User: The target is a macro domain-containing protein from Pseudomonadota.

Target sequence: MSTPEIIFVFGSNVNGFHAGGAARYALDHYGAIWGAGYGLQGNAYAIPTMDHEMQTLSVDAIADHVAEFISFARERQQMSFLVTAIGCGIAGHDPADIGPLFAGVPENVFLSGKLTAALR

Starting minibinder: SLREKLEKIHREIIEIFVKKGKIAYSPSQIERLSSAFASRLAEIVEKNPEKEKLVLEKLTEDIVKRARRVAEGSEEDFIDFISAEIGIPNEQ

Computed backbone of the complex, before any changes:
Amino acid sequence: MSTPEIIFVFGSNVNGFHAGGAARYALDHYGAIWGAGYGLQGNAYAIPTMDHEMQTLSVDAIADHVAEFISFARERQQMSFLVTAIGCGIAGHDPADIGPLFAGVPENVFLSGKLTAALR
Amino acid sequence: SLREKLEKIHREIIEIFVKKGKIAYSPSQIERLSSAFASRLAEIVEKNPEKEKLVLEKLTEDIVKRARRVAEGSEEDFIDFISAEIGIPNEQ
């Protein structure tokens, strides 16, 4: 049976303590799993943006996780990914630094306006 | 049908944000996303028939008017707006 899936992509800490912001929203509404810091969980996908001590990951570290997400999404064209402005909330990065990490995403990846505006 | 109505409303919302330059989705992305939203909400109603009234109340012409106001401003991102609308149908 083919069921379209909408996946909420949010920024996480590596411990999966989804206590606030987009992570809390994913926990409450998209089936994110407390204690799971990365990857697909329910109808949500966690991209780590903070470490186990709640310190912001560098843009380069986030870039590695974003590349993994893009590879995952490219292989799953039946899913549609709604990408929030990961790393730009509590983690505090400028969207101008995060947006470029998503250049060339496949058509099933739907970037937030904040990230898209940073690409211009 | 319910699915067709839901798809039309979501397509209109997405097109409003695209036309205002708030998101940069291709025509194929607009079609895919509006179809996905419609299918998700239709599935919720199918599994929870008592929620049909709530879903329909959220997806009236009033949501299109709110989308226009949000898209004309700079305060709320499309993903934030649309996620709230999709995520709410399960509440009383």

Advisor: All structures and binding effects discussed here are computed, not measured.

User: How does S28D/L33F, in the binder's helix 2, change affinity?

Advisor: It is predicted to lower it sharply. Originally S28 hydrogen-bonds to target E107 and L33 rests on target F110, but the variant has no reliable placement. Aspartate may repel E107, or phenylalanine may crowd the interface. The starting design remains the incumbent.

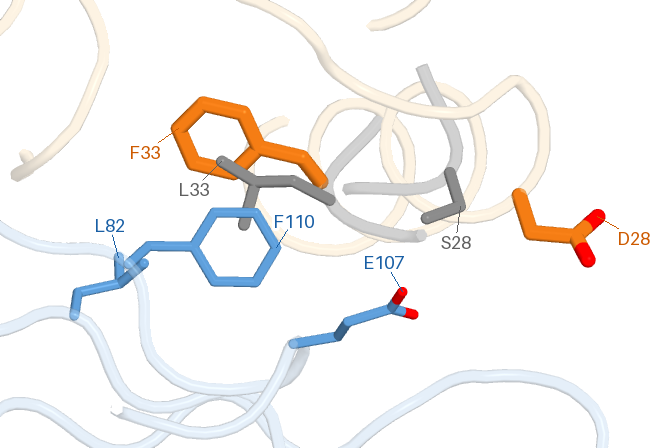
S28D/L33F near target L82, E107 and F110, with old side chains gray, new ones orange and target residues blue. Throughout, dashed lines are the polar contacts of just the one model drawn; the description keeps to bonds found in a majority of the models.

User: If we introduce Y25M/I79L, should we expect improvement?

Advisor: No, expect a steep decline. In the binder's loop, methionine still touches target F110 but lacks the hydroxyl for Y25's hydrogen bond to the target L111 backbone. In helix 5, leucine keeps I79's contacts with target L82, T84 and S112, adding V83. The missing bond is a plausible cause, though neither mutation is isolated.

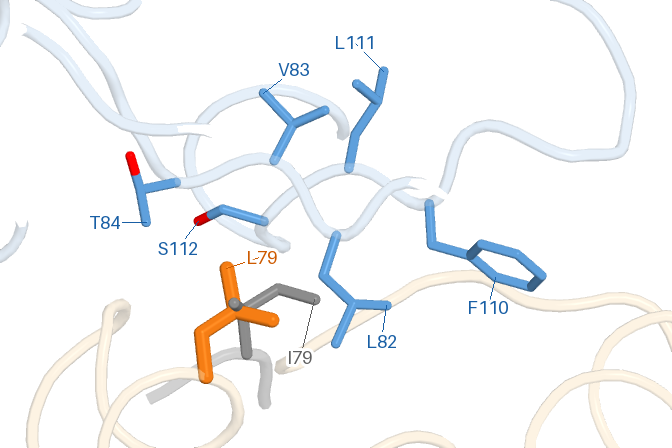
I79L among target L82, V83, T84 and S112.

User: Is L33W a stronger or weaker binder than the incumbent?

Advisor: Much weaker, by prediction. Tryptophan keeps the contact with target F110 and also reaches target L82, but the space probably suits something smaller.

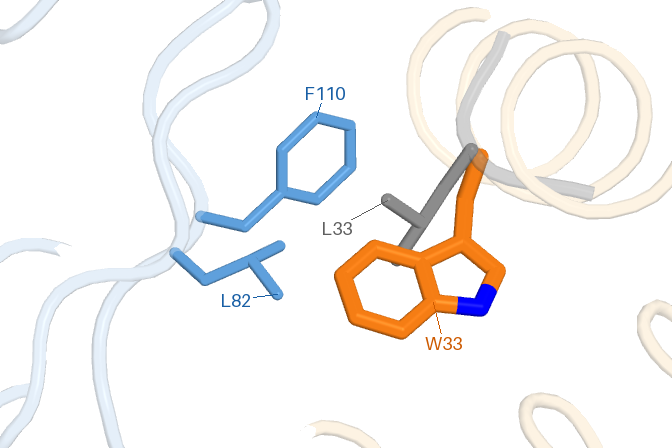
L33W beside target L82 and F110.

User: Does D77E favour binding or disfavour it?

Advisor: Neither, the predictions suggest, so D77 stays. Both acids touch target S112 and hydrogen-bond to the backbone of target G113 and K114. Glutamate also packs against K114, and this binder loop seems to tolerate the extra length.

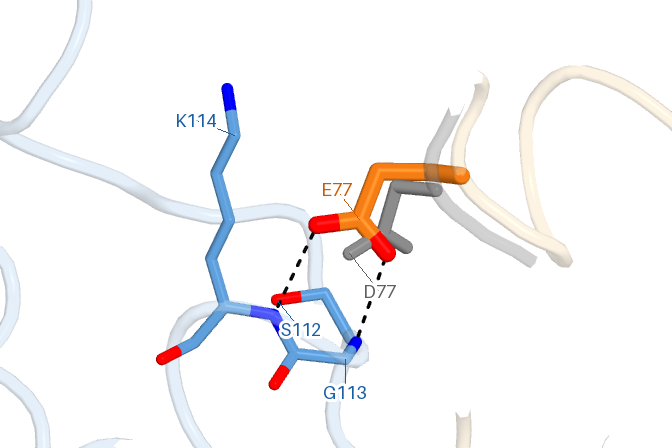
D77E beside target S112, G113 and K114.

User: Does L33W/E43Q compromise recognition of the target?

Advisor: Yes, severely in the predictions. The incumbent's L33 meets target F110 and its E43 meets target T3, whereas the variant cannot be placed with confidence. L33W is damaging alone, so this says little about E43Q.

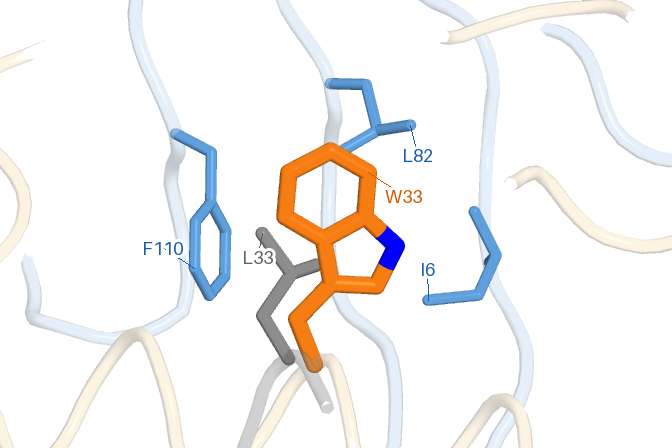
L33W near target I6, L82 and F110.

User: What does F37L/E43Y, in helix 2, do to affinity?

Advisor: It is predicted to raise it, and this variant becomes the incumbent. Leucine keeps F37's contact with target I6 but gives up target L82, while tyrosine replaces glutamate against target T3. Binder S83 and P89 gain contacts with target Y30 and H29, respectively. A smaller residue at 37 may let the binder settle better, or tyrosine may cover T3 better; the credit is unresolved.

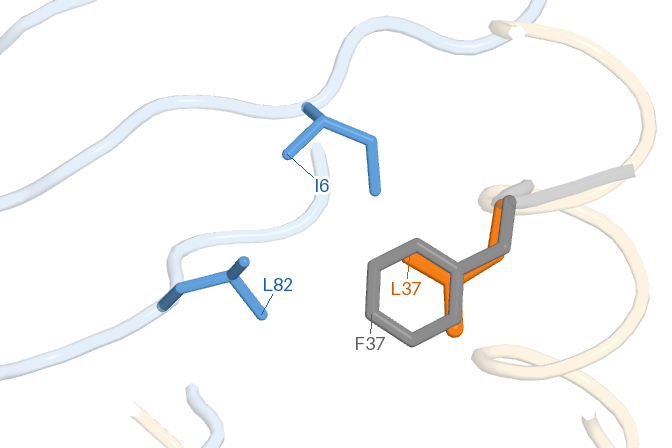
F37L beside target I6 and L82.

User: Should we expect P89M to improve the binder?

Advisor: Yes, improvement is expected, and P89M joins the incumbent. Proline touches target H29, whereas methionine has no lasting target contact. However, binder I82 now meets target L82, I86 meets target Y30, and the G87 backbone hydrogen-bonds to Y30. The benefit looks indirect: removing proline may let helix 5 form more regularly.

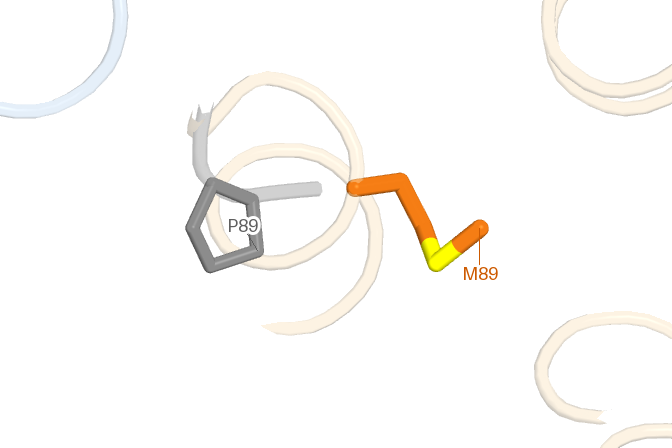
P89M with the old binder laid onto the new pose, and no target residue near enough to draw.

User: Is Y25W/R40V stronger or weaker than the incumbent?

Advisor: It is modelled as far weaker. Valine, like R40, touches target I6. Tryptophan stays on target F110 but loses the bond to target L111, and binder Q29 loses its bond to target V109. As with methionine, hydrophobic contact seems not to replace tyrosine's hydroxyl, though R40V may contribute.

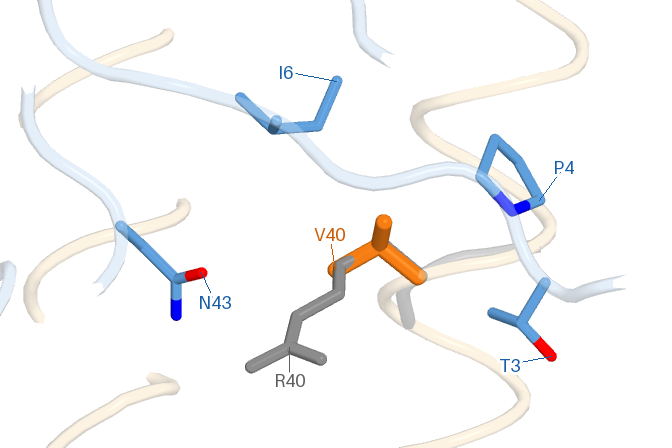
R40V near target T3, P4, I6 and N43.

User: Does R32K/G87L favour binding or disfavour it?

Advisor: It is predicted to disfavour it. Lysine preserves R32's bond to the target Q77 backbone and its packing against target N108 and F110. Leucine touches target H29 and Y30, but G87's bond to Y30 disappears, as do the contacts of binder I82 and I86. That points tentatively to G87L displacing helix 5.

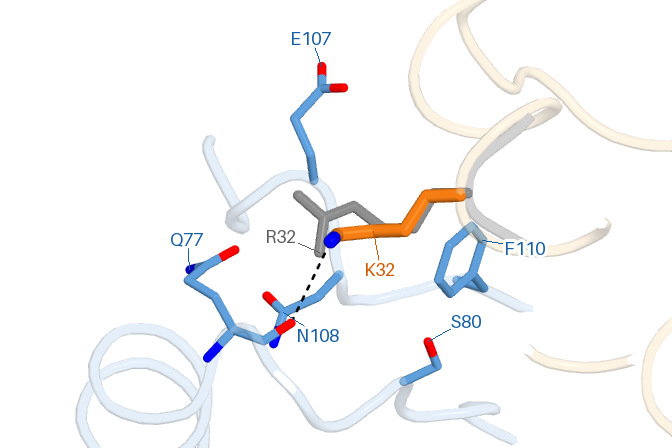
R32K near target Q77, N108 and F110.

User: Does Y43E/G87P compromise recognition?

Advisor: Yes, recognition is expected to suffer. Glutamate, like tyrosine, touches target T3. Proline repeats leucine's pattern at 87, contacting target H29 and Y30 while the backbone bond and the I82 and I86 contacts vanish. It may distort the helix, but reverting position 43 could also matter.

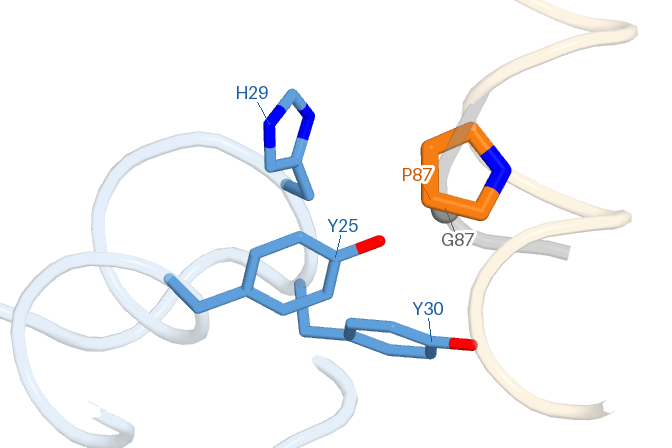
G87P beside target Y25, H29 and Y30.

User: How does R32Q/A36L change affinity?

Advisor: The predicted drop is large. Glutamine loses arginine's bond to target Q77 and only grazes target E107 and F110. Leucine packs against target P4 and I6, which alanine merely brushes, but binder L37 loses I6. Shorter reach at 32 and crowding at 36 could both contribute.

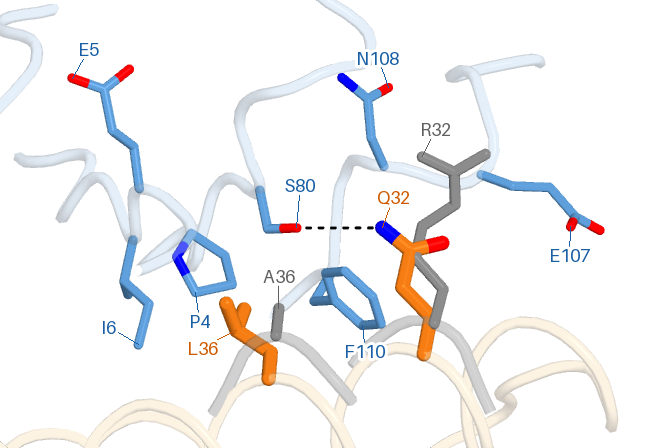
R32Q/A36L near target P4, I6, N108 and F110.

User: Would Y25T/A36D improve the binder?

Advisor: No, expect a decline. Threonine has a hydroxyl but lacks tyrosine's reach, losing the bond to target L111 and most contact with target F110. Aspartate touches target P4 and hydrogen-bonds to target S80, which apparently fails to compensate.

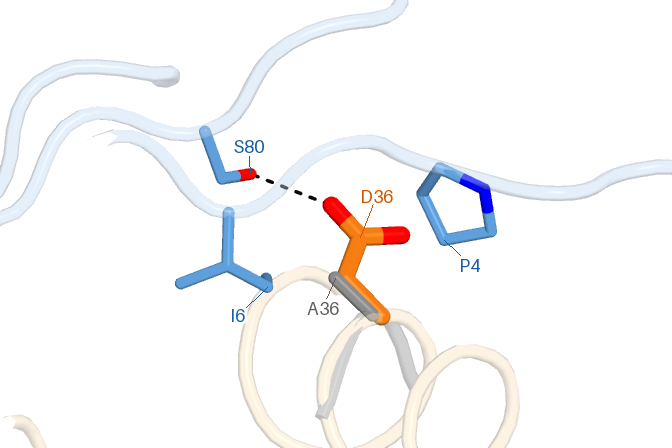
A36D beside target P4, I6 and S80.

User: Is I23F stronger or weaker than the incumbent?

Advisor: Far weaker, as computed. This loop isoleucine only skims target L111 and G113, while phenylalanine lies against target S112 and G113. Binder I79 loses target V83. The ring may intrude at this polar edge, but the contacts do not explain so large a drop.

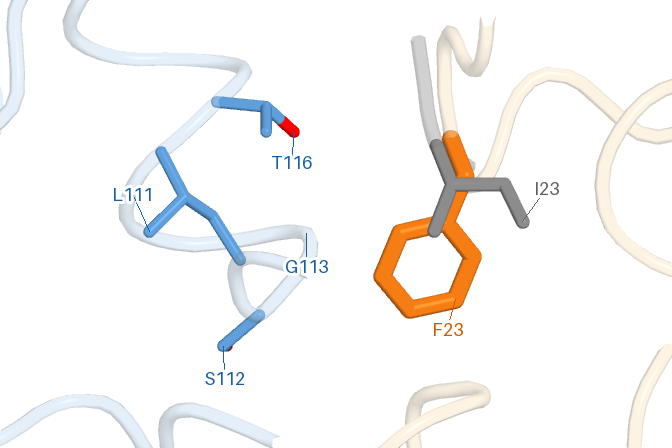
I23F near target L111, S112 and G113.

User: Does Q29N/I79Y favour binding or disfavour it?

Advisor: The predictions strongly disfavour it, with no dependable bound arrangement. In the incumbent, Q29 of helix 2 bonds to the backbone of target E107 and V109, and I79 nestles among target L82, V83, T84, F110, L111 and S112. Asparagine may be too short, tyrosine too bulky, or both.

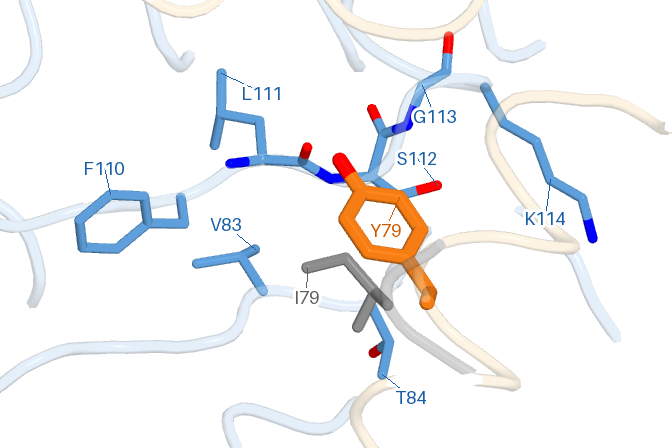
I79Y laid onto the earlier design's pose, near target V83, T84, F110 and S112.

User: Does L33F alone compromise recognition?

Advisor: Yes, recognition is predicted to decline. Like tryptophan, phenylalanine keeps target F110 and adds target L82. Meanwhile binder L37, I79 and I82 lose target I6, V83 and L82, respectively, suggesting that the ring pushes its neighbours away.

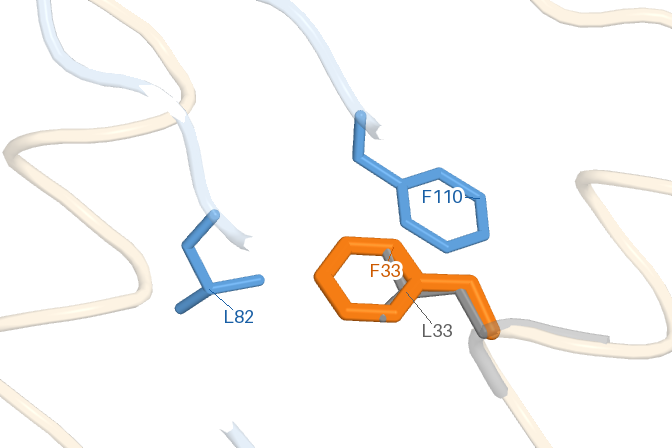
L33F beside target L82 and F110.

User: How does A36I/I86L change affinity?

Advisor: It is expected to lower it greatly. Isoleucine at 36 presses on target P4 and I6, and binder L37 loses I6, as with A36L. Residue 86 switches from target Y30 to I6, and G87's bond to Y30 is lost. Either mutation could be unseating the helices.

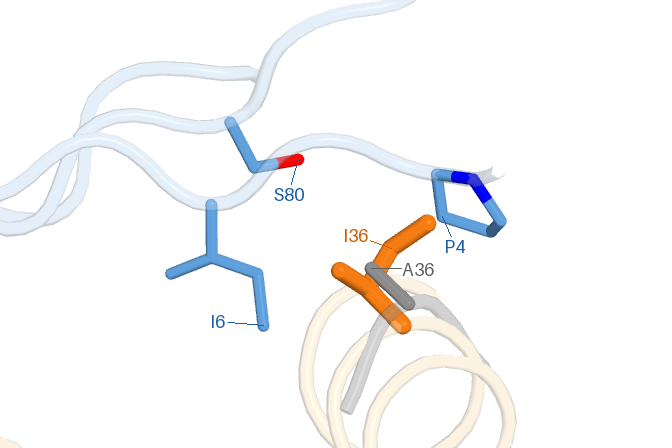
A36I beside target P4, I6 and S80.

User: Which design is best overall?

Advisor: The one carrying F37L/E43Y/P89M, which is predicted to bind far better than the start, with a confidently modelled interface.

Final sequence: SLREKLEKIHREIIEIFVKKGKIAYSPSQIERLSSALASRLAYIVEKNPEKEKLVLEKLTEDIVKRARRVAEGSEEDFIDFISAEIGIMNEQ

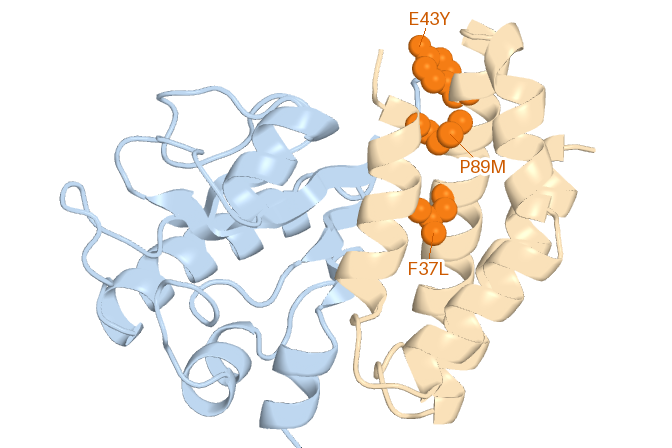
The final complex, with the target pale blue, the binder pale orange and side chains that differ from the start as orange spheres.

User: What does this target want from a binder?

Advisor: The predictions favour closely fitting aliphatic side chains on its hydrophobic strands: binder L33 on target F110, L37 on target I6, and I79 and I82 on target L82. Around these, they favour polar groups long enough to reach the target backbone: binder Y25 to L111, Q29 to E107 and V109, and R32 to Q77. Binder S26 and S28 offer hydroxyls to target E107, Y43 covers target T3, and position 77 accepts either acid near target S112.

They also favour methionine over proline at binder position 89, with S83, I86 and G87 lying against target Y30, and small residues at 36 and 87. Many of these preferences rest on paired mutations and remain tentative. The clearest things to avoid are aromatic rings at 33 and phenylalanine at 23, where added contact comes with weaker predicted binding.